A binder to this site on an HPt domain-containing protein from Planctomycetota had to cover two kinds of chemistry at once. The mostly helical surface presented greasy methionine, leucine and aromatic side chains among charged and polar groups, which are costly to bury without a partner. The binder was a nanobody. All structures and binding effects here were model predictions, and experiments might show otherwise.

Target sequence: MTATTVATGPIYSTFGDDPDMGELVDMFVGEIPDRIAALEAQFAEGDLTRLGQTAHQLKGAAGSYGFPCVTPVAARVEAAAKGNEPEDRVREALDELVAMCGRMRAGAGQ

Starting nanobody: QVQLVESGGGLVQAGGSLRLSCAASGSIFGFDLMGWYRQAPGKQRELVAAINNRGRIGYADSVKGRFTLSRDNAKNTVYLQMNSLKPEDTAVYYCNVNGFDDYWGQGTQVTVSS

Folding the sequences together gives this model.
Amino acid sequence: MTATTVATGPIYSTFGDDPDMGELVDMFVGEIPDRIAALEAQFAEGDLTRLGQTAHQLKGAAGSYGFPCVTPVAARVEAAAKGNEPEDRVREALDELVAMCGRMRAGAGQ
Amino acid sequence: QVQLVESGGGLVQAGGSLRLSCAASGSIFGFDLMGWYRQAPGKQRELVAAINNRGRIGYADSVKGRFTLSRDNAKNTVYLQMNSLKPEDTAVYYCNVNGFDDYWGQGTQVTVSS
Repeated sequence: MTATTVATGPIYSTFGDDPDMGELVDMFVGEIPDRIAALEAQFAEGDLTRLGQTAHQLKGAAGSYGFPCVTPVAARVEAAAKGNEPEDRVREALDELVAMCGRMRAGAGQ
Repeated sequence: QVQLVESGGGLVQAGGSLRLSCAASGSIFGFDLMGWYRQAPGKQRELVAAINNRGRIGYADSVKGRFTLSRDNAKNTVYLQMNSLKPEDTAVYYCNVNGFDDYWGQGTQVTVSS
């Protein structure tokens, strides 16, 4: 049995210390659960076209709201979906994205 | 495939008002967030207001209470009503949807004179 190490620390926006951006970051982080649910449903349905589109939108949005670390992970899901990669490769990319999204937090980090 | 065209900018005195429009062409299916951004000379582009597909709107604190974002889904258009304008609001204003590969149009110039 192979133990899997998963990073569990919170991820804060690069705008977390910017008092001007708090409401906007909070709004984006609040939408993340719905985006995760959409990604999972689209994968479960085999809808790679929609999965790629949802990943693409998250790729763009994450950077705009100060989560640049999400961008390459979302890009990998997009590429796997659009390239029609095997289901296990798409699932693996999506698992990484979902795990990272689950760590996102509004507010200022340390 | 989607293109955004900004309009409504201009020259206005401090304290004045302008209304910006952002007309979308093409399909906008799946847009979760649509936002107004601005870029002053020599500065990075910054997000100033955004609206989600459920109608929740957020503002940067520097514009809150002065700017009002609205969306007309039937026309695929968003608006930014800018009141009590200040010289520091001078910038090129852009709209963008979070489904684009960071494509940005020409924007619309807003110049606020003292």

Residues were numbered sequentially along each chain, without an antibody numbering scheme. In the starting model, binder Leu33 and Leu47 covered a hydrophobic patch formed by target Met21, Leu24, Phe28 and Tyr65. The binder stretch from Tyr59 to Lys64 engaged target Asp20 and Glu23, while CDR1 and CDR3 reached the helix bearing target His56 and Gln57. Each design was made from the best one so far, called the baseline, and compared with it.

## Design 1: position 98

Changing asparagine 98 to glycine was predicted to make the binder engage the target about as well as before. In CDR3, Asn98 had rested against target Ala61, and glycine instead formed a backbone hydrogen bond with that residue. Binder Tyr37 gained contact with target Ser64, and binder Phe100 with target His56 and Gln57, but the salt bridge from binder Arg56 to target Asp26 disappeared. Gains and losses apparently balanced, and the change was not kept.

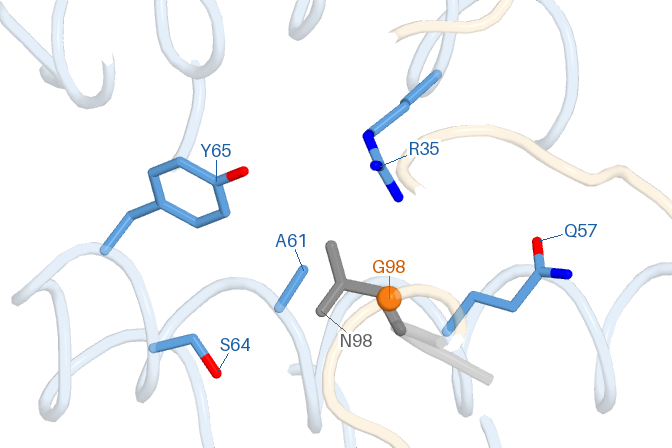
Asparagine 98 to glycine near target Gln57, Ala61 and Ser64, with the old side chain gray, the new one orange and target residues blue. The close-ups each come from a single predicted structure, whose polar contacts are dashed; the text goes by what most predictions agree on, which may be fewer bonds.

## Design 2: positions 50 and 101

The variant carrying alanine 50 to lysine and aspartate 101 to leucine was expected to be far less able to bind. Ala50 in CDR2 had grazed target Leu24, Met27 and Tyr65, whereas Asp101 in CDR3 had made no consistent contact. The variant could not be placed reliably on the target. A long, charged lysine plausibly suited that hydrophobic patch poorly, but neither change was tested alone.

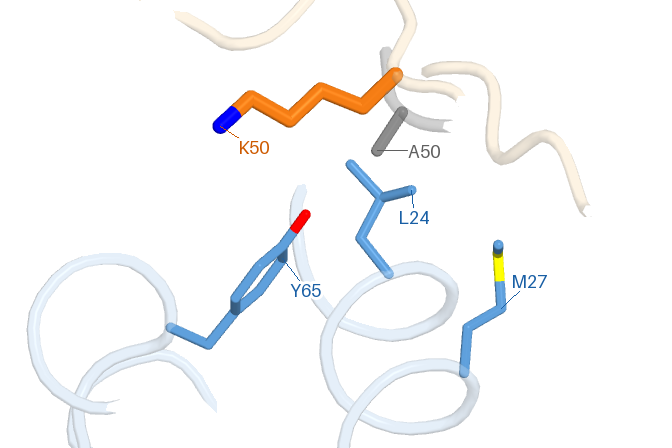
Alanine 50 to lysine beside target Leu24, Met27 and Tyr65.

## Design 3: position 98

When asparagine 98 was changed to histidine, predicted binding held roughly steady. Asparagine's packing against target Ala61 gave way to light contact with target Gly60 and Ala61, and binder Leu33 lost its contact with target Phe28. The position seemed to tolerate a polar ring without benefiting from it, so the baseline stayed.

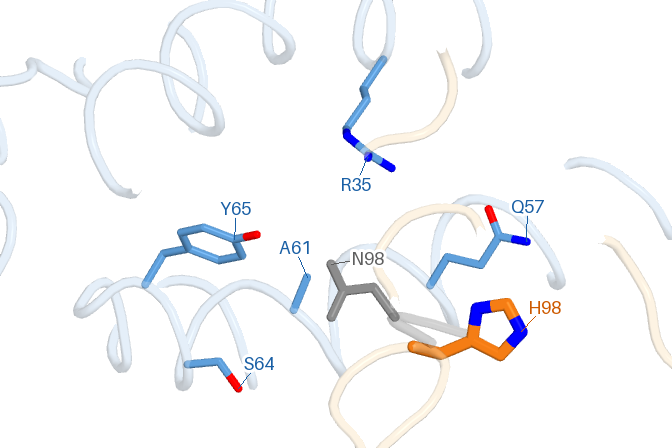
Asparagine 98 to histidine near target Gln57, Ala61, Ser64 and Tyr65.

## Design 4: position 58

For glycine 58 to glutamine, the prediction was much weaker binding. Gly58 in CDR2 had just reached target Glu23, Leu24 and Met27, and with glutamine no dependable complex emerged. Because glycine has no side chain, its nearness to this helix suggested that a long replacement would lack room.

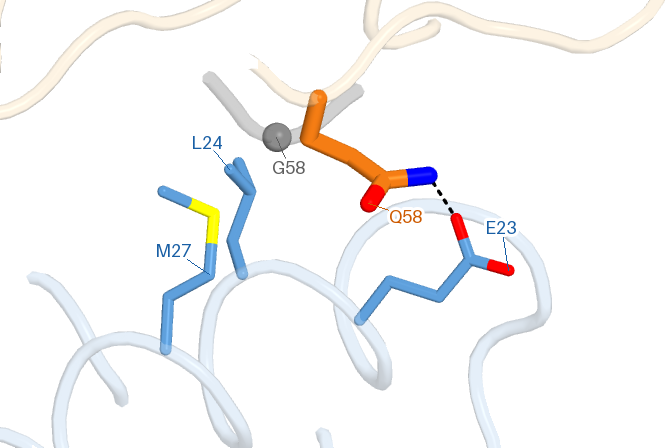
Glycine 58 to glutamine beside target Glu23, Leu24 and Met27.

## Design 5: position 98

Changing asparagine 98 to lysine made the binder much worse in the model. The original residue had lain against target Ala61, but the lysine variant had no well-defined binding geometry. Since glycine and histidine had been tolerated, the likelier difficulty was fitting a long, positively charged side chain against a small nonpolar residue.

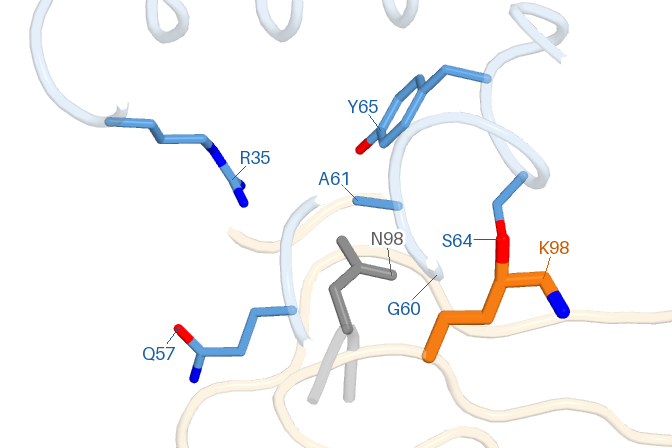
Asparagine 98 to lysine near target Gln57, Gly60, Ala61 and Tyr65.

## Design 6: position 58

The glycine 58 to leucine variant was predicted to be much less able to bind. Leucine might have complemented target Leu24 and Met27, which glycine only brushed, yet the model could not settle on a complex. With polar and hydrophobic replacements faring alike, size appeared to matter more than polarity.

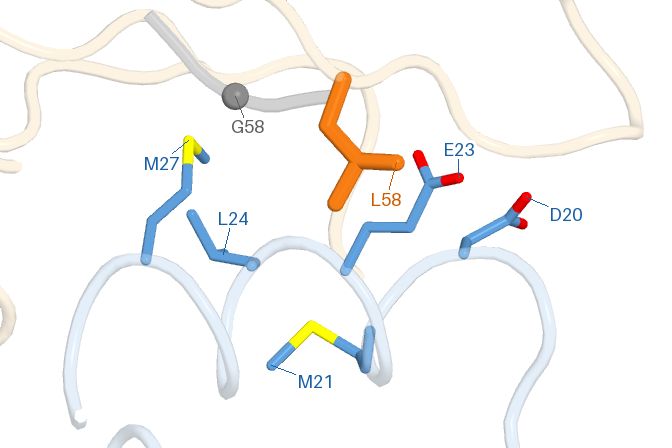
Glycine 58 to leucine near target Met21, Glu23, Leu24 and Met27.

## Design 7: positions 50 and 100

When alanine 50 to proline and phenylalanine 100 to tryptophan were introduced, predicted binding declined sharply. Ala50 had sat at the edge of target Leu24, Met27 and Tyr65, and Phe100 in CDR3 had lacked a stable partner. No reliable complex was obtained. Proline may have distorted the strand leading into CDR2, although the bulkier tryptophan could also have contributed.

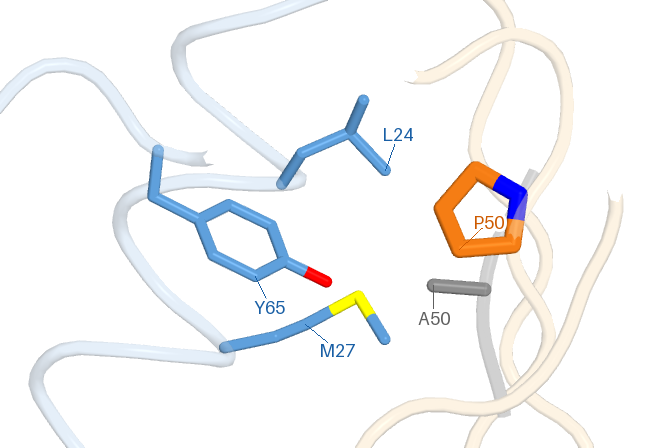
Alanine 50 to proline beside target Leu24, Met27 and Tyr65.

## Design 8: positions 30 and 102

The forecast for glycine 30 to asparagine with aspartate 102 to serine was far poorer binding. The backbone of Gly30 in CDR1 had hydrogen-bonded to target Gln57, while Asp102 in CDR3 had no regular contact. The variant's placement was uncertain. Glycine permits backbone angles that other residues adopt less readily, so CDR1 may have been disturbed, but the two effects could not be separated.

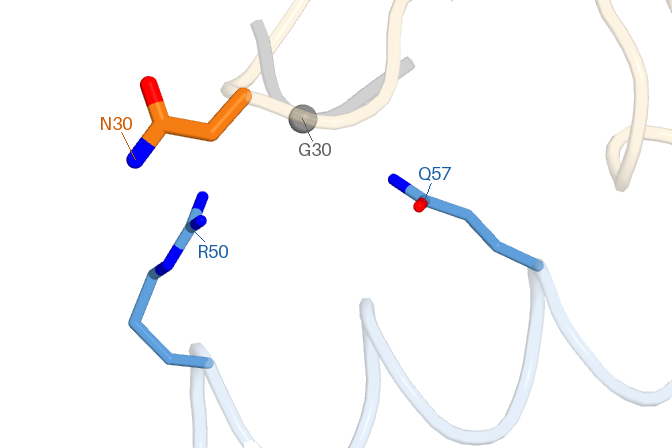
Overlay showing glycine 30 to asparagine near target Arg50 and Gln57.

## Design 9: position 58

Changing glycine 58 to arginine was predicted to make the binder far weaker. Arginine could in principle have paired with target Glu23, which glycine lightly touched along with Leu24 and Met27. No credible arrangement resulted, suggesting that a complementary charge could not make up for excess bulk.

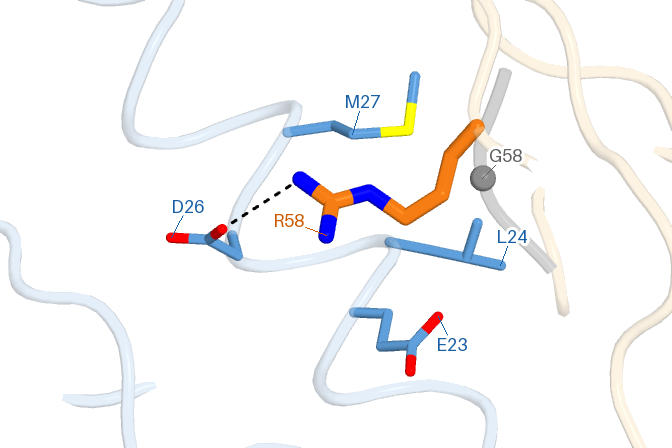
Glycine 58 to arginine near target Glu23, Leu24, Asp26 and Met27.

## Design 10: positions 58 and 100

Glycine 58 to aspartate with phenylalanine 100 to aspartate was expected to leave the binder much less able to bind. The first change put a carboxylate where glycine had skimmed the acidic Glu23 and nonpolar Leu24 and Met27 of the target. The second replaced a ring with no lasting contact. The complex was poorly defined, perhaps through crowding and repulsion at position 58, though neither aspartate was examined separately.

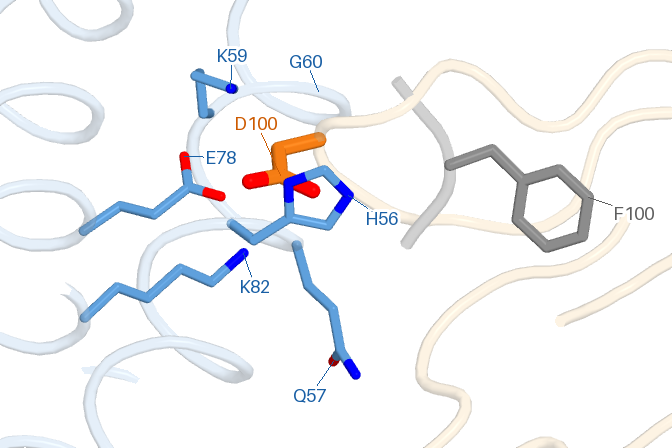
Overlay showing phenylalanine 100 to aspartate near target His56, Gln57, Lys59 and Gly60.

## Design 11: positions 58 and 99

When glycine 58 to leucine was combined with glycine 99 to glutamate, modelled binding fell steeply. Gly58 had bordered target Glu23, Leu24 and Met27, and the backbone of Gly99 in CDR3 had hydrogen-bonded to target His56. The variant found no convincing position. Leucine alone had done the same, so little could be learned about the glutamate.

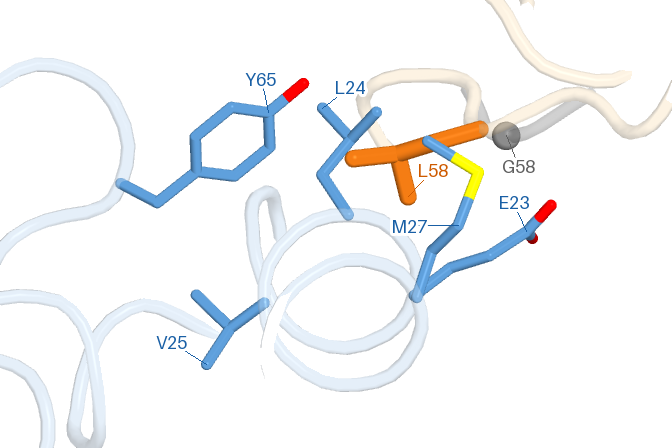
Overlay showing glycine 58 to leucine near target Glu23, Leu24, Met27 and Tyr65.

## Design 12: position 100

For phenylalanine 100 to glutamine, the prediction was much stronger binding. Phenylalanine had made no persistent contact, whereas glutamine lay against target His56 and hydrogen-bonded to it. A flexible amide probably suited this histidine because it offered a polar partner that a phenyl ring could not.

Elsewhere, binder Phe31 gained packing with target Thr54 and a backbone hydrogen bond to target Gln57, and binder Asn98 reached target Gly60. The salt bridge between binder Arg56 and target Asp26 was lost, and thus appeared dispensable. This design became the baseline.

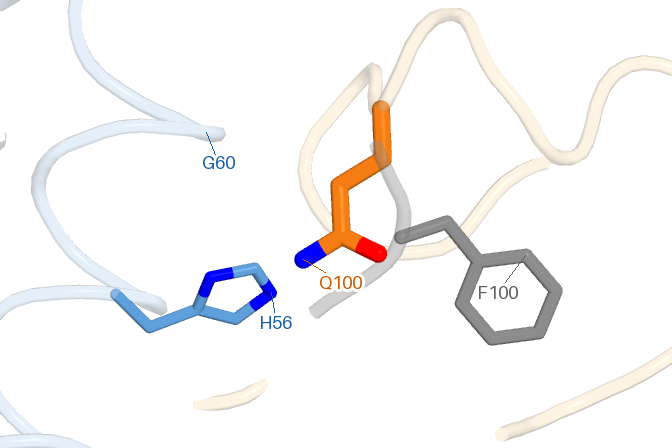
Overlay showing phenylalanine 100 to glutamine beside target His56 and Gly60.

## Design 13: positions 31 and 98

Changing phenylalanine 31 to tyrosine and asparagine 98 to glycine made the binder far worse by prediction. Phe31 in CDR1 had nestled among target Glu31, Asp34, Arg35, Ala38, Thr54 and Gln57, with backbone hydrogen bonds to Arg35 and Gln57. Asn98 had contacted target Gly60 and Ala61, bonding backbone to backbone with the latter.

The variant gave no trustworthy complex. The enclosed ring may have had no space for a hydroxyl. However, Gly98 had been neutral only in the earlier baseline and might have carried a cost here.

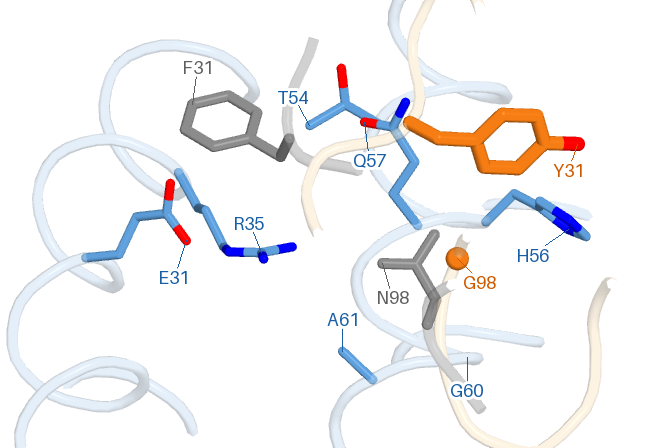
Overlay showing phenylalanine 31 to tyrosine and asparagine 98 to glycine near target Glu31, Arg35, Thr54, Gln57 and Ala61.

## Design 14: positions 57 and 58

The variant with isoleucine 57 to threonine and glycine 58 to alanine was predicted to be better able to bind. In CDR2, Thr57 kept the same marginal contact with target Glu23 and Met27 that isoleucine had made. Ala58 turned glycine's light touch into close packing against target Glu23, Leu24 and Met27. A methyl group plausibly filled a gap too shallow for larger side chains, although the gain could be assigned only to the pair. Both changes joined Gln100 in the baseline.

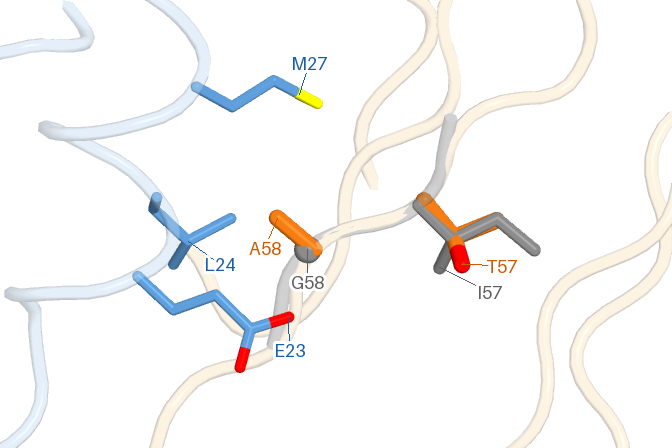
Isoleucine 57 to threonine and glycine 58 to alanine beside target Glu23, Leu24 and Met27.

## Design 15: position 30

When glycine 30 to asparagine was introduced alone, predicted binding declined. Gly30 had only grazed target Gln57 in this baseline, and asparagine made no consistent contact. The flanking binder residues Phe29 and Phe31 both lost backbone hydrogen bonds to target Gln57, which suggested that glycine helped shape the loop. Relief of a like-charge approach between binder Asp61 and target Glu23 did not compensate, and glycine was retained.

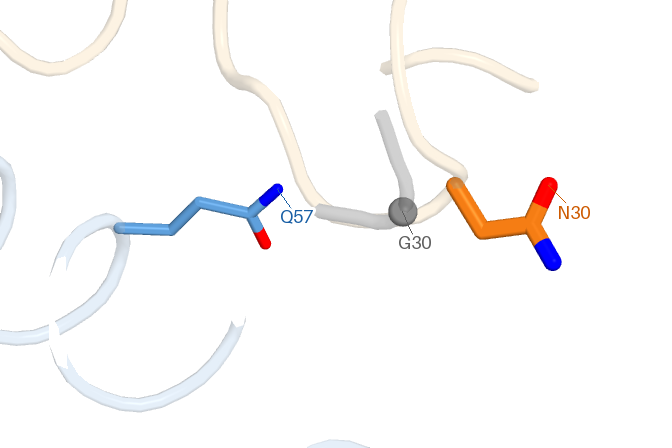
Glycine 30 to asparagine near target Gln57.

## Design 16: position 52

The forecast for asparagine 52 to serine was much weaker binding. Asn52 in CDR2 had hydrogen-bonded to target Glu31, which the shorter serine scarcely reached. Binder Tyr37 also lost its hydrogen bond to target Ser64, and binder Gln100 its packing against target His56. The amide's reach therefore seemed to help seat the wider interface.

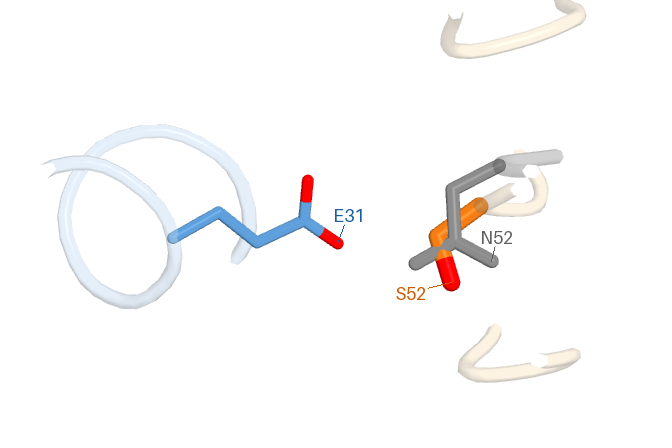
Asparagine 52 to serine beside target Glu31.

## Design 17: positions 58 and 98

Changing alanine 58 to tyrosine and asparagine 98 to glycine was predicted to make the binder substantially worse. Ala58 had fitted against target Glu23, Leu24 and Met27, and Asn98 against target Gln57, Gly60 and Ala61, with a backbone hydrogen bond to Ala61. No dependable complex was found. Tyrosine's bulk matched the earlier pattern at position 58, but removal of the asparagine side chain may have added to the loss.

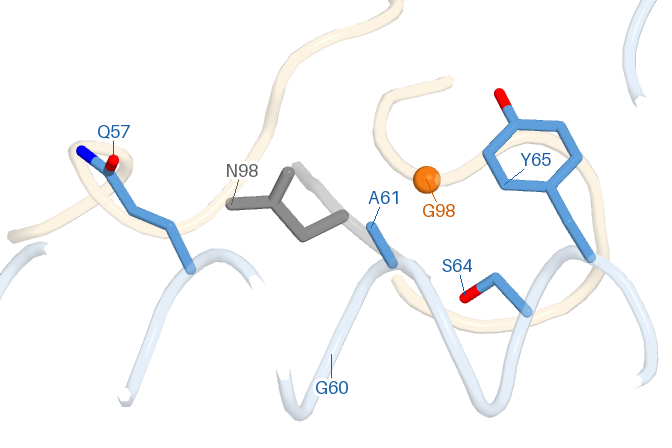
Asparagine 98 to glycine near target Gln57, Gly60, Ala61 and Ser64.

## Design 18: position 58

The alanine 58 to proline variant was expected to be far less able to bind. Alanine had sat snugly against target Glu23, Leu24 and Met27, whereas the proline variant could not be positioned with confidence. Although compact, proline restricts the backbone and lacks an amide hydrogen. It may have deformed the strand whose next residue, Tyr59, hydrogen-bonded through its backbone to target Glu23.

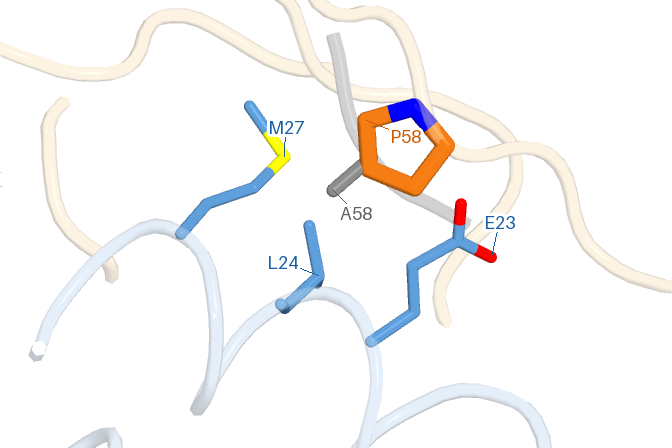
Alanine 58 to proline beside target Glu23, Leu24 and Met27.

## Design 19: positions 32 and 99

When aspartate 32 to threonine and glycine 99 to serine were introduced, computed binding dropped sharply. Asp32 in CDR1 had lain against target Gln57 and hydrogen-bonded to it, and Gly99 had skimmed target Gly60 and Ser64. The resulting complex was unreliable. Threonine may have broken that hydrogen bond, or serine may have crowded the helix, and the paired change left the cause open.

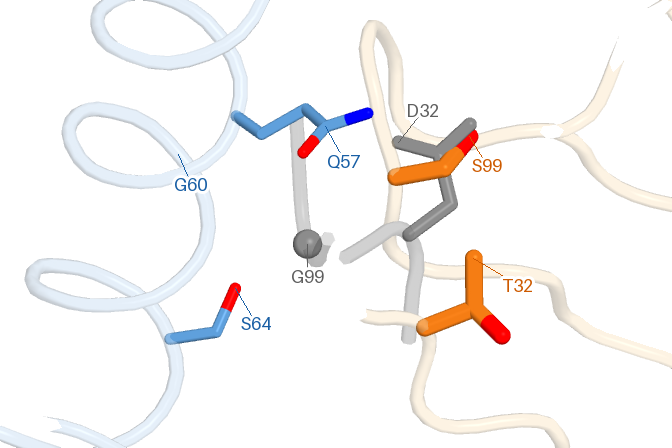
Aspartate 32 to threonine and glycine 99 to serine near target Gln57, Gly60 and Ser64.

## The final design and the needs of the site

Design 14 was the best overall. It carried isoleucine 57 to threonine, glycine 58 to alanine and phenylalanine 100 to glutamine, had a confidently modelled interface, and was predicted to bind far better than the starting nanobody.

Final nanobody: QVQLVESGGGLVQAGGSLRLSCAASGSIFGFDLMGWYRQAPGKQRELVAAINNRGRTAYADSVKGRFTLSRDNAKNTVYLQMNSLKPEDTAVYYCNVNGQDDYWGQGTQVTVSS

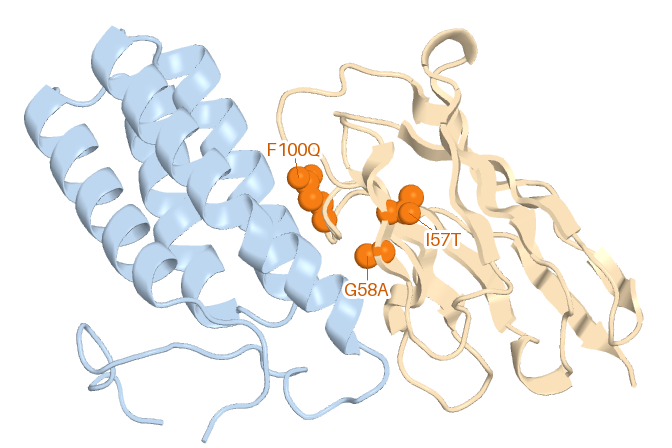
The final complex, with the target pale blue, the binder pale orange and side chains that differ from the start as orange spheres.

The predictions favored a hydrophobic core bordered by polar groups of suitable reach. Binder Leu33 and Leu47 covered target Met21, Leu24, Phe28 and Tyr65, and binder Tyr59 through Lys64 held target Asp20 and Glu23, largely through hydrogen bonds and a salt bridge. These residues were never varied, so their importance rested on contacts alone.

The clearest preferences were for amides: glutamine at binder position 100 for target His56, and asparagine at binder position 52 for target Glu31. Binder position 58 called for a very small residue, with alanine alongside Thr57 the best combination tried. In CDR1, the best model kept Gly30, Phe31 and Asp32 around target Gln57, although only the glycine was tested by itself. Asn98 lay against target Gly60 and Ala61, where glycine and histidine had offered no advantage.

The predictions argued against large side chains or proline at binder position 58, lysine at 98, serine at 52 and asparagine at 30. Replacements at binder positions 31, 32, 50, 99, 101 and 102 fared poorly only in pairs, and so warranted caution without being individually ruled out.